# Fitting a minibinder to the surface of CheW

The binder covered a largely nonpolar surface of the chemotaxis protein CheW from Geoalkalibacter, made up of a proline-rich loop, neighbouring strands and the C-terminal helix.

Target sequence: MGQILIFGLAGELYGLEIRCVQEVVVASRLHPVPRAPAALLGAINFHGSVVPVLDLGAWLGFPGSARDPRVIVLADAQARLALAVDHIRRIVSPAADEIFSCADAEAAEYCIQAVFHWDGAVVNLLDVARLTASLESLAVG

Starting binder, 66 residues: SFEEFLKIYRKIVKNDYSEEEEEKAIESFKEYMEKRLGGASFSPSSLYVFALLPPFEVFREFVKEQ

Folding the sequences together gives this model.
């Protein structure tokens, strides 16, 4: 587990492996998508490509709070998708033995694969594969 | 490829429209969004995420309003 980008959702800390991140950009000129689910904020022009922007907190069922003006554009290998979060913090490099896998049903519900401690707080490591798979569930349902 | 996207899309999204109607609505949506986003282009992977969108009848009504 290499470098991890820390961000906030609903007063908690989350992490995303840097290998899953292509770029963090300001989401200027976000264009709404008519009648889209509430969690789909819209789309942006990312270096000439249309990229949808997902309100990650809303998708996971959290109440709204702040929204960072930047979005996290995922690497193409994960999905052509950007994540909007409450606030983007910083990049950290936890040791492998400081990261503890989670496998219970609650962790799976919130797309959490592991946890680690940073700066006196718990960071919930996001399971990107599970997140992208959950998008398929909505399309069917 | 776009054909591979359509194959996956049809497995995920169930609707009462013909394949021709479905494809036309998706193409209209692509053209609309590309125009609104300064000529940005869609990739098959970004269309996959848009499978979250309402049934494509919405796109037909939306296109008519343009």
């Amino acid at each position: 587990m290499g470098q991890i980008l820390i961000f906030g959702l609903a007063g908690e800390l989350y992490g995303l492996e840097i290998r899953c991140v292509q770029e963090v950009v300001v989401a200027s000129r976000l264009h709404p998508v008519p009648r889209a689910p509430a969690a789909l904020l819209g789309a942006i022009n990312f270096h000439g490509s249309v990229v949808p922007v997902l309100d990650l907190g809303a998708w996971l069922g959290f109440p709204g709070s702040a929204r960072d003006p930047r979005v996290i554009v995922l690497a193409d290998a994960q999905a052509r998708l950007a994540l909007a979060v409450d606030h983007i913090r910083r990049i950290v490099s936890p040791a492998a033995d400081e990261i503890f896998s989670c496998a219970d049903a609650e962790a799976a519900e919130y797309c959490i694969q592991a946890v680690f401690h940073w700066d006196g707080a718990v960071v919930n490591l996001l399971d990107v594969a599970r997140l992208t798979a959950s998008l398929e569930s909505l399309a069917v349902g | 490829s776009f054909e591979e996207f359509l194959k996956i899309y049809r497995k995920i999204v169930k609707n009462d429209y013909s394949e021709e109607e479905e494809e036309k609505a998706i193409e209209s949506f692509k053209e609309y969004m590309e125009k609104r986003l300064g000529g940005a282009s869609f990739s098959p992977s970004s269309l996959y995420v848009f499978a979250l969108l309402p049934p494509f009848e919405v796109f037909r009504e939306f296109v008519k309003e343009q």

All structures and effects described here came from computational prediction and may not reflect real binding. Each mutant was compared with the baseline, the best design up to that point. Edited residues always belong to the binder, and their partners are labelled as the target's.

## The central loop and the start of helix 3

The first mutant was S41K/F42L/S45G/S46A. S41 made backbone hydrogen bonds to target G48 and V50, F42 rested on that valine, and both helix 3 serines grazed target R80. What the edits did, in the prediction, was boost binding, and they entered the baseline. K41 and L42 preserved the old contacts, while G45 hydrogen-bonded to the backbone of target R80 and A46 packed against that residue. Smaller side chains may have let helix 3 settle closer, since Y48 and V49 now reached target A79.

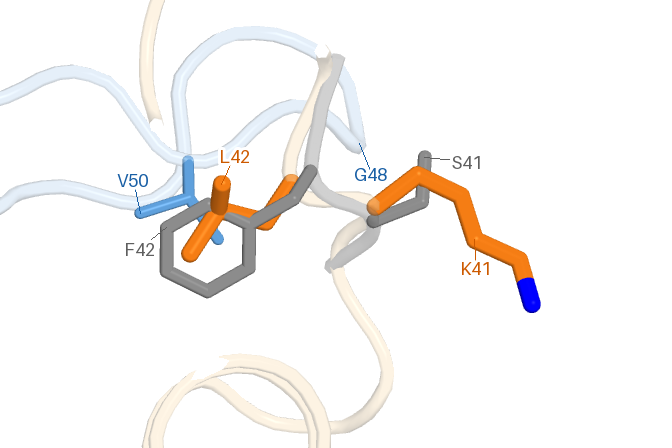
S41K and F42L beside target G48 and V50, with old side chains gray, new ones orange and target residues blue. Dashes in these pictures mark polar contacts in a single prediction; the text follows the consensus of the predictions, so the two can differ.

In F29Y/R36H/A40E/P54L, the original residues lay against target V33 (F29), H31 and P32 (R36, lightly), N45, G48 and S49 (A40), and A36 (P54). The forecast for this set: probable severe impairment. No reliable binding pose emerged. A glutamate may have been too large and charged for the alanine's place against the strands, though it was not tested alone.

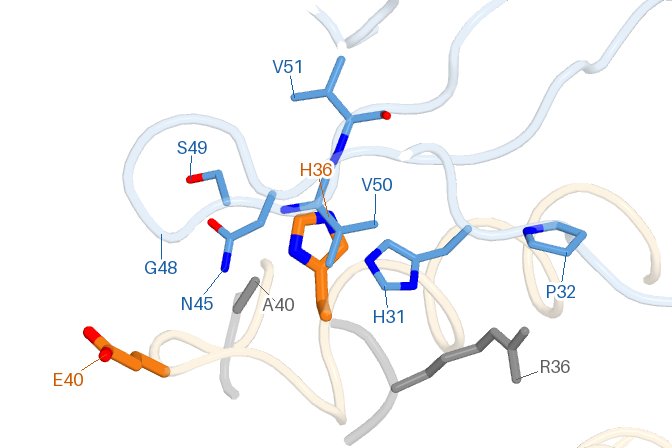
A40E and R36H, overlaid on the baseline pose, near target H31, P32, N45 and S49.

M33F/V49D/L52V/E61V came next. M33 touched target V33, V49 touched target P52, A79 and L135, L52 touched target L135 and E136, and E61 formed a salt bridge with target R35. There was reason to expect much weaker binding, and the complex could not be modelled with confidence. Burying aspartate among nonpolar groups was one plausible cost, and losing the salt bridge another.

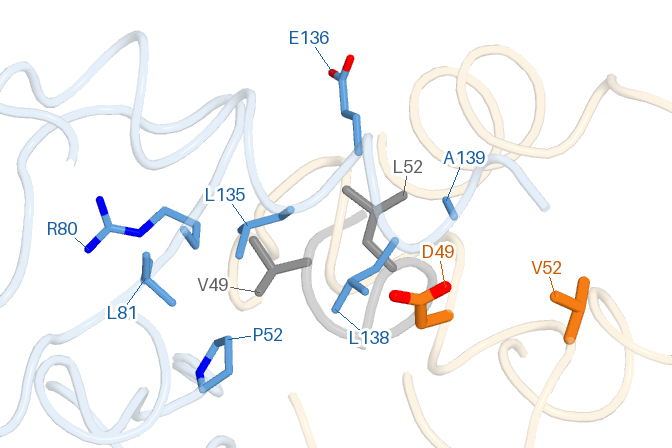
V49D and L52V, overlaid on the baseline pose, near target P52, L135 and E136.

A46D/P55F replaced the alanine against target R80 and a proline with no lasting target contact. Predicted binding went down sharply, leaving no dependable pose. Although aspartate can pair with arginine, this spot may have been too cramped for a charged group. Removing the proline could also have loosened the binder's loop.

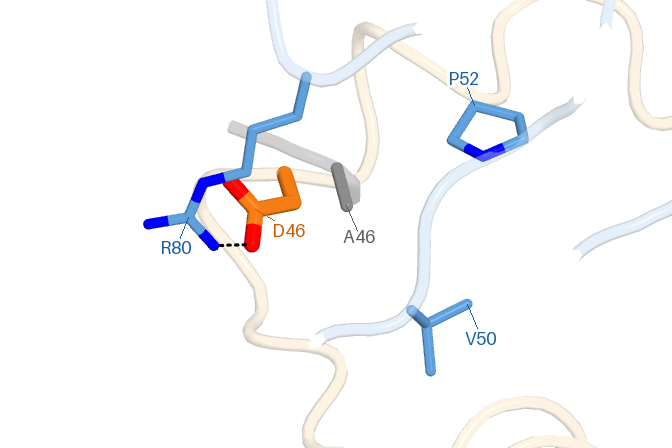
A46D beside target V50, P52 and R80.

R36Q/A46R changed the same alanine, together with the arginine that brushed target H31 and P32. Under these edits, computed affinity fell steeply, and the binder's placement was uncertain. An arginine at binder position 46 could have crowded and repelled target R80.

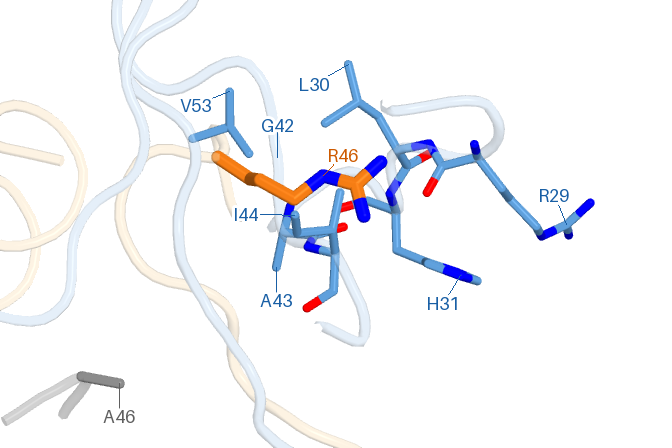
A46R, overlaid on the baseline pose, with target R29, H31, A43 and I44.

## Helix 3 and its flanking helices

L42F/G45R/Y48W/L53T altered residues that met target V50 (L42), the R80 backbone (G45), A79 and E136 (Y48), and L40 and W59 (L53). Against the baseline, its modelled binding was judged worse. F42 kept its contact and R45 bonded to the backbone of target D76, but W48 lost hold of the target, including the hydrogen bond to E136. T53 touched target P37 instead, probably being too short and polar for the leucine's hydrophobic patch.

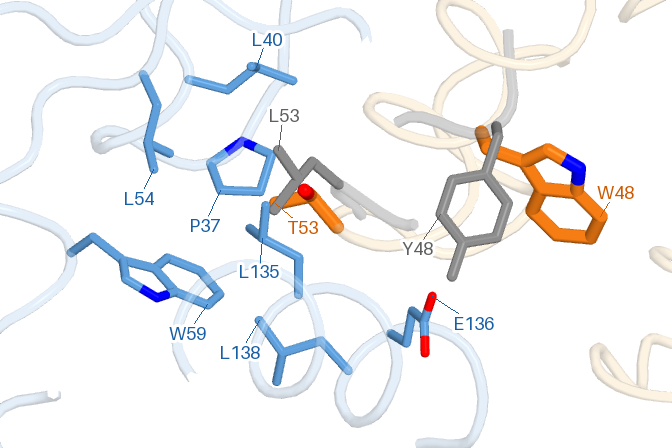
L53T and Y48W with target P37, L40, W59 and E136.

M33F/A46S/V49F/E61D involved the contacts with target V33 (M33), R80 (A46), P52, A79 and L135 (V49), and R35 (E61). In essence, these edits greatly reduced predicted binding, and no credible pose was found. Phenylalanine may have overfilled the valine's space. However, both mutants that changed V49 also carried M33F and replaced E61, so the cause stayed open.

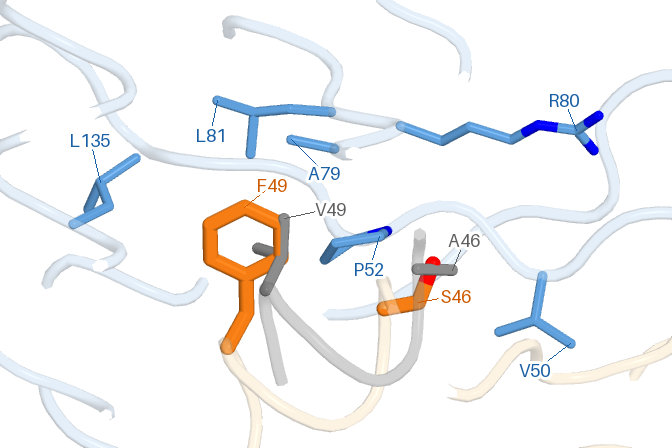
V49F and A46S near target V50, P52, R80 and L135.

In I12V/R36A/K41S/A46S, I12 had packed against target E136 and A139, R36 had skimmed target H31 and P32, K41 had paired with the target backbone, and A46 had met target R80. The outlook on the target: probable impairment. S41 kept the backbone bonds and A36 touched target H31, but V12 reached only target A139. S46 bonded to the backbone of target V50, while G45 lost its bond and Y48 and V49 left target A79. A small shift of helix 3 may have contributed.

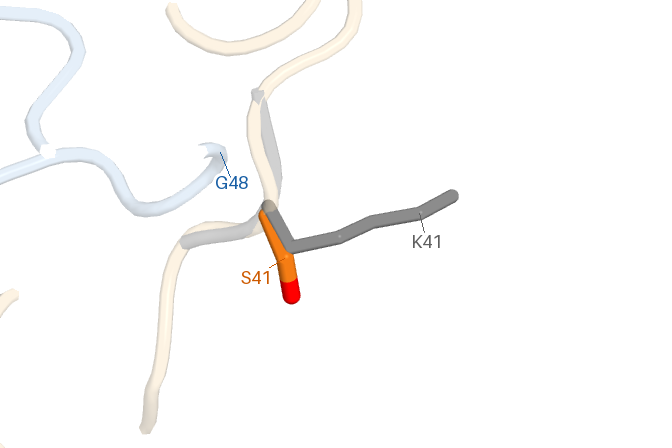
K41S beside target G48.

L52K/F62L replaced a leucine lying on target L135 and E136 and a phenylalanine lying on target P34. There were grounds to expect weaker binding. K52 touched only target E136, without a salt bridge, L62 made no stable contact, and helix 3 lost its contacts with target A79 and R80. The loss of nonpolar packing at both edited sites was the likely cost.

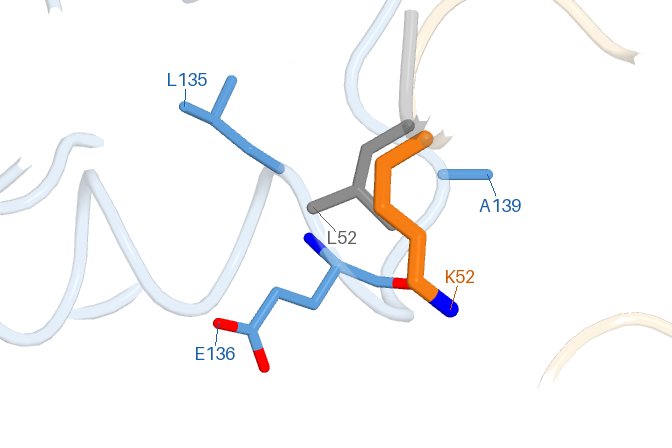
L52K beside target L135, E136 and A139.

## The rim and the hydrophobic centre

I8D/A25N/R36Q/S43D changed two residues with no persistent target contact, plus R36 at the edge of target H31 and P32 and S43 at the edge of target R80. Predicted binding went up, and all four edits were carried forward. Q36 packed against target H31, and D43 formed a salt bridge with target R80. That charge pair may have outweighed the contacts G45 and A46 lost with the same arginine. The presence of R36Q here also pointed to A46R as the likelier problem in the earlier pair.

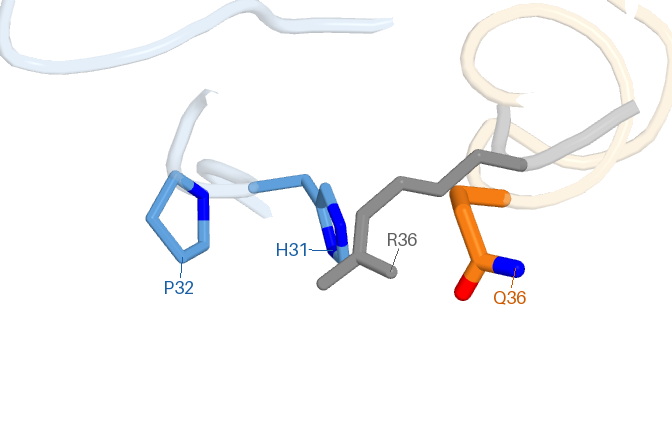
R36Q beside target H31 and P32.

I26F/P54I exchanged an isoleucine that made no regular target contact and a proline that just reached target P37. With these edits, modelled affinity rose, and the mutant became the baseline. I54 packed against target L40, plausibly extending the hydrophobic centre, and Y48 regained its hydrogen bond to target E136, although F29 and F50 slipped off target V33. F26 stayed clear of the target, so any contribution from it was presumably indirect.

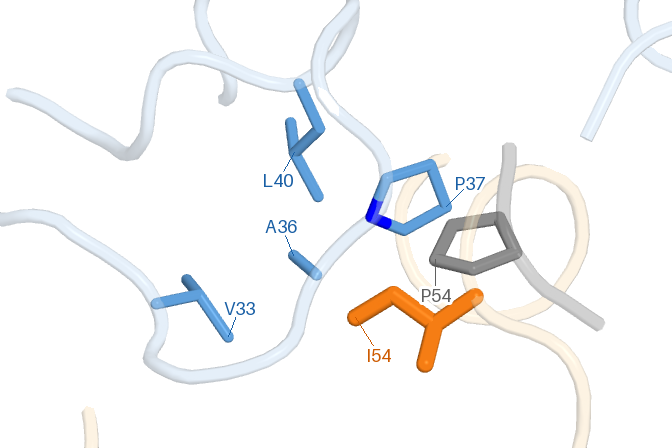
P54I near target A36, P37 and L40.

L37I/F50Y/L53I/F62W made chemically conservative changes. L37 had nestled among target H31, A43, I44, N45 and V50, with a backbone hydrogen bond to N45. F50 had covered target L40, A43, V50 and P52, L53 target L40, L54 and W59, and F62 target P34. Set against the baseline, computed binding was judged far worse. I37 lost target A43, I44 and the hydrogen bond, Y50 left target A43 and V50, and I53 left target L54 and W59. New contacts, such as W62 with target R35, did not compensate. The centre seemed to demand a particular shape as well as hydrophobicity.

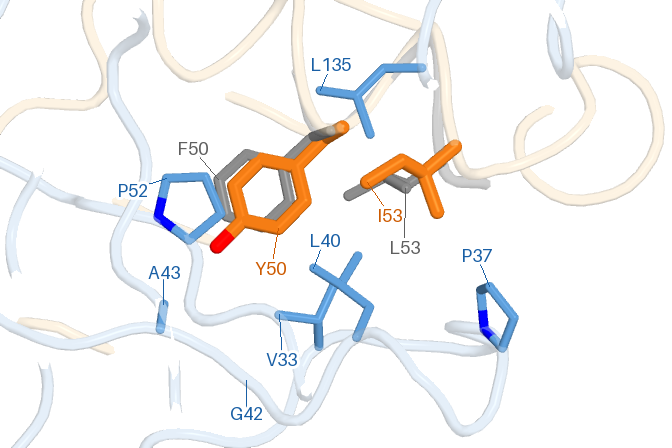
F50Y and L53I among target V33, L40, A43 and P52.

E22L/Y48K replaced a glutamate outside the interface and the tyrosine hydrogen-bonded to target E136. The predicted effect was to boost binding, and both edits joined the baseline. K48 formed a salt bridge with target E136, F29 and F50 returned to target V33, and V13 reached target G141. Since L22 made no lasting contact, the charge pair was the more direct explanation.

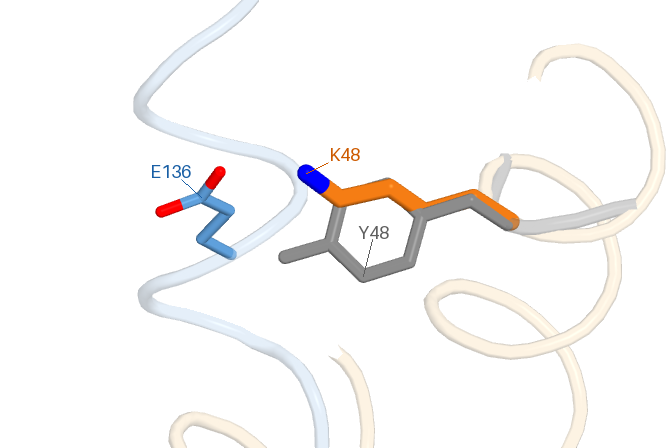
Y48K beside target E136.

## Helices 2 and 4 along the proline-rich loop

In E19S/A46S/F62Y/E65L, E19 had no regular partner, A46 lightly touched target V50, P52 and R80, F62 lay on target P34, and E65 paired with target R35. The prediction: a probable wash, so the baseline stood. S46 and Y62 hydrogen-bonded to the backbones of target V50 and P34, respectively, while L65 gave up the salt bridge. These gains and losses may have cancelled.

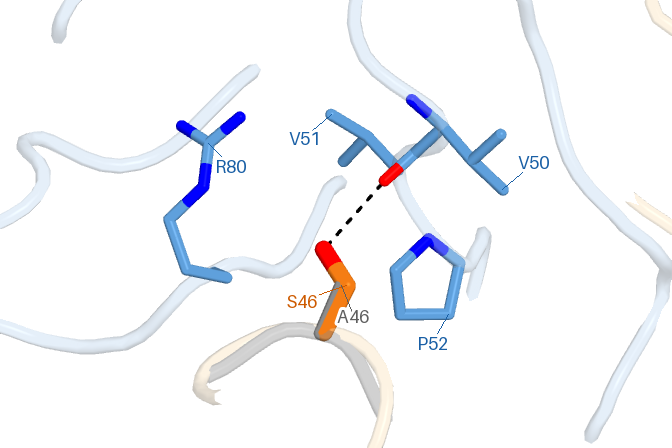
A46S beside target V50, P52 and R80.

F29L/K41R/A46K/F62L altered the phenylalanines on target V33 and P34, the backbone-paired K41 and the lightly touching A46. There was reason to expect much weaker binding. R41 and L62 kept their contacts, but L29 lost target V33. K46 pressed against target V51, P52 and R80 and formed a salt bridge with target D76, while D43 lost its own with target R80. The long lysine may have disrupted that pairing.

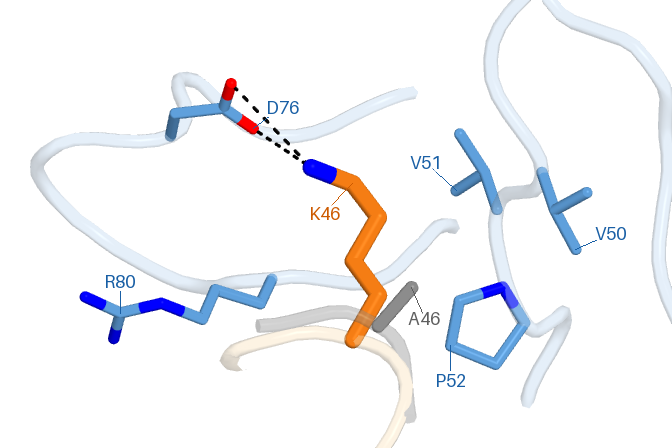
A46K among target V51, P52, D76 and R80.

F29E/E65K replaced the ring on target V33 and the glutamate paired with target R35. Predicted binding dropped steeply, with no trustworthy pose. The edits would have set a charge against a valine and a lysine against an arginine, and either could have been costly.

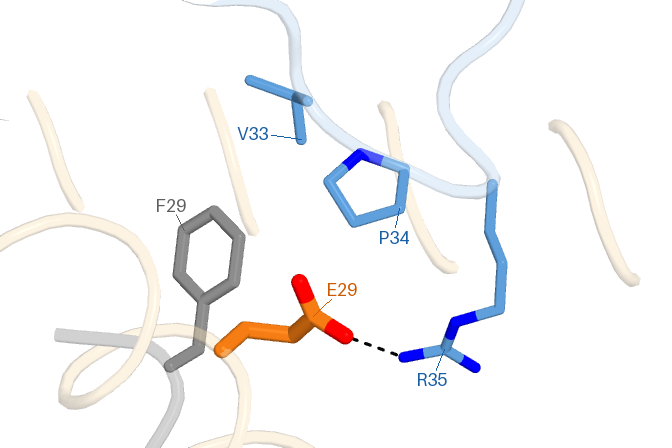
F29E near target V33, P34 and R35.

## What the CheW surface favored

The best design was the baseline reached with E22L/Y48K. It had a confidently modelled interface and was predicted to bind far better than the starting binder.

Final sequence: SFEEFLKDYRKIVKNDYSEEELEKNFESFKEYMEKQLGGAKLDPGALKVFALLIPFEVFREFVKEQ

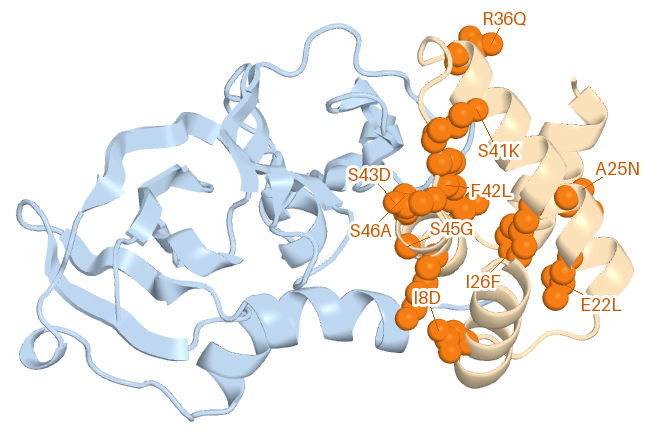
The final complex, with the target pale blue, the binder pale orange and side chains that differ from the start as orange spheres.

Because edits came in groups, individual preferences remain inferences. The predictions favored a closely fitted hydrophobic centre: binder L37 and F50 on the target's strands, V49 on target P52, L52 and L53 toward target L135, and I54 on target L40. Binder F29 and F62 supplied aromatic rings for target V33 and P34, with tyrosine apparently tolerated at 62. Binder position 41 paired with the target through its backbone, whichever side chain was tried.

At the rim, the predictions favored complementary charges, with binder D43 facing target R80, K48 facing target E136 and E65 facing target R35, alongside neutral Q36 at target H31. Binder position 46 suited alanine or serine, and small residues remained the safer choice at 40 and 45. The changes to avoid were charges at binder positions 29, 46, 49 and 52, and reshaping of the central side chains, even by seemingly conservative swaps.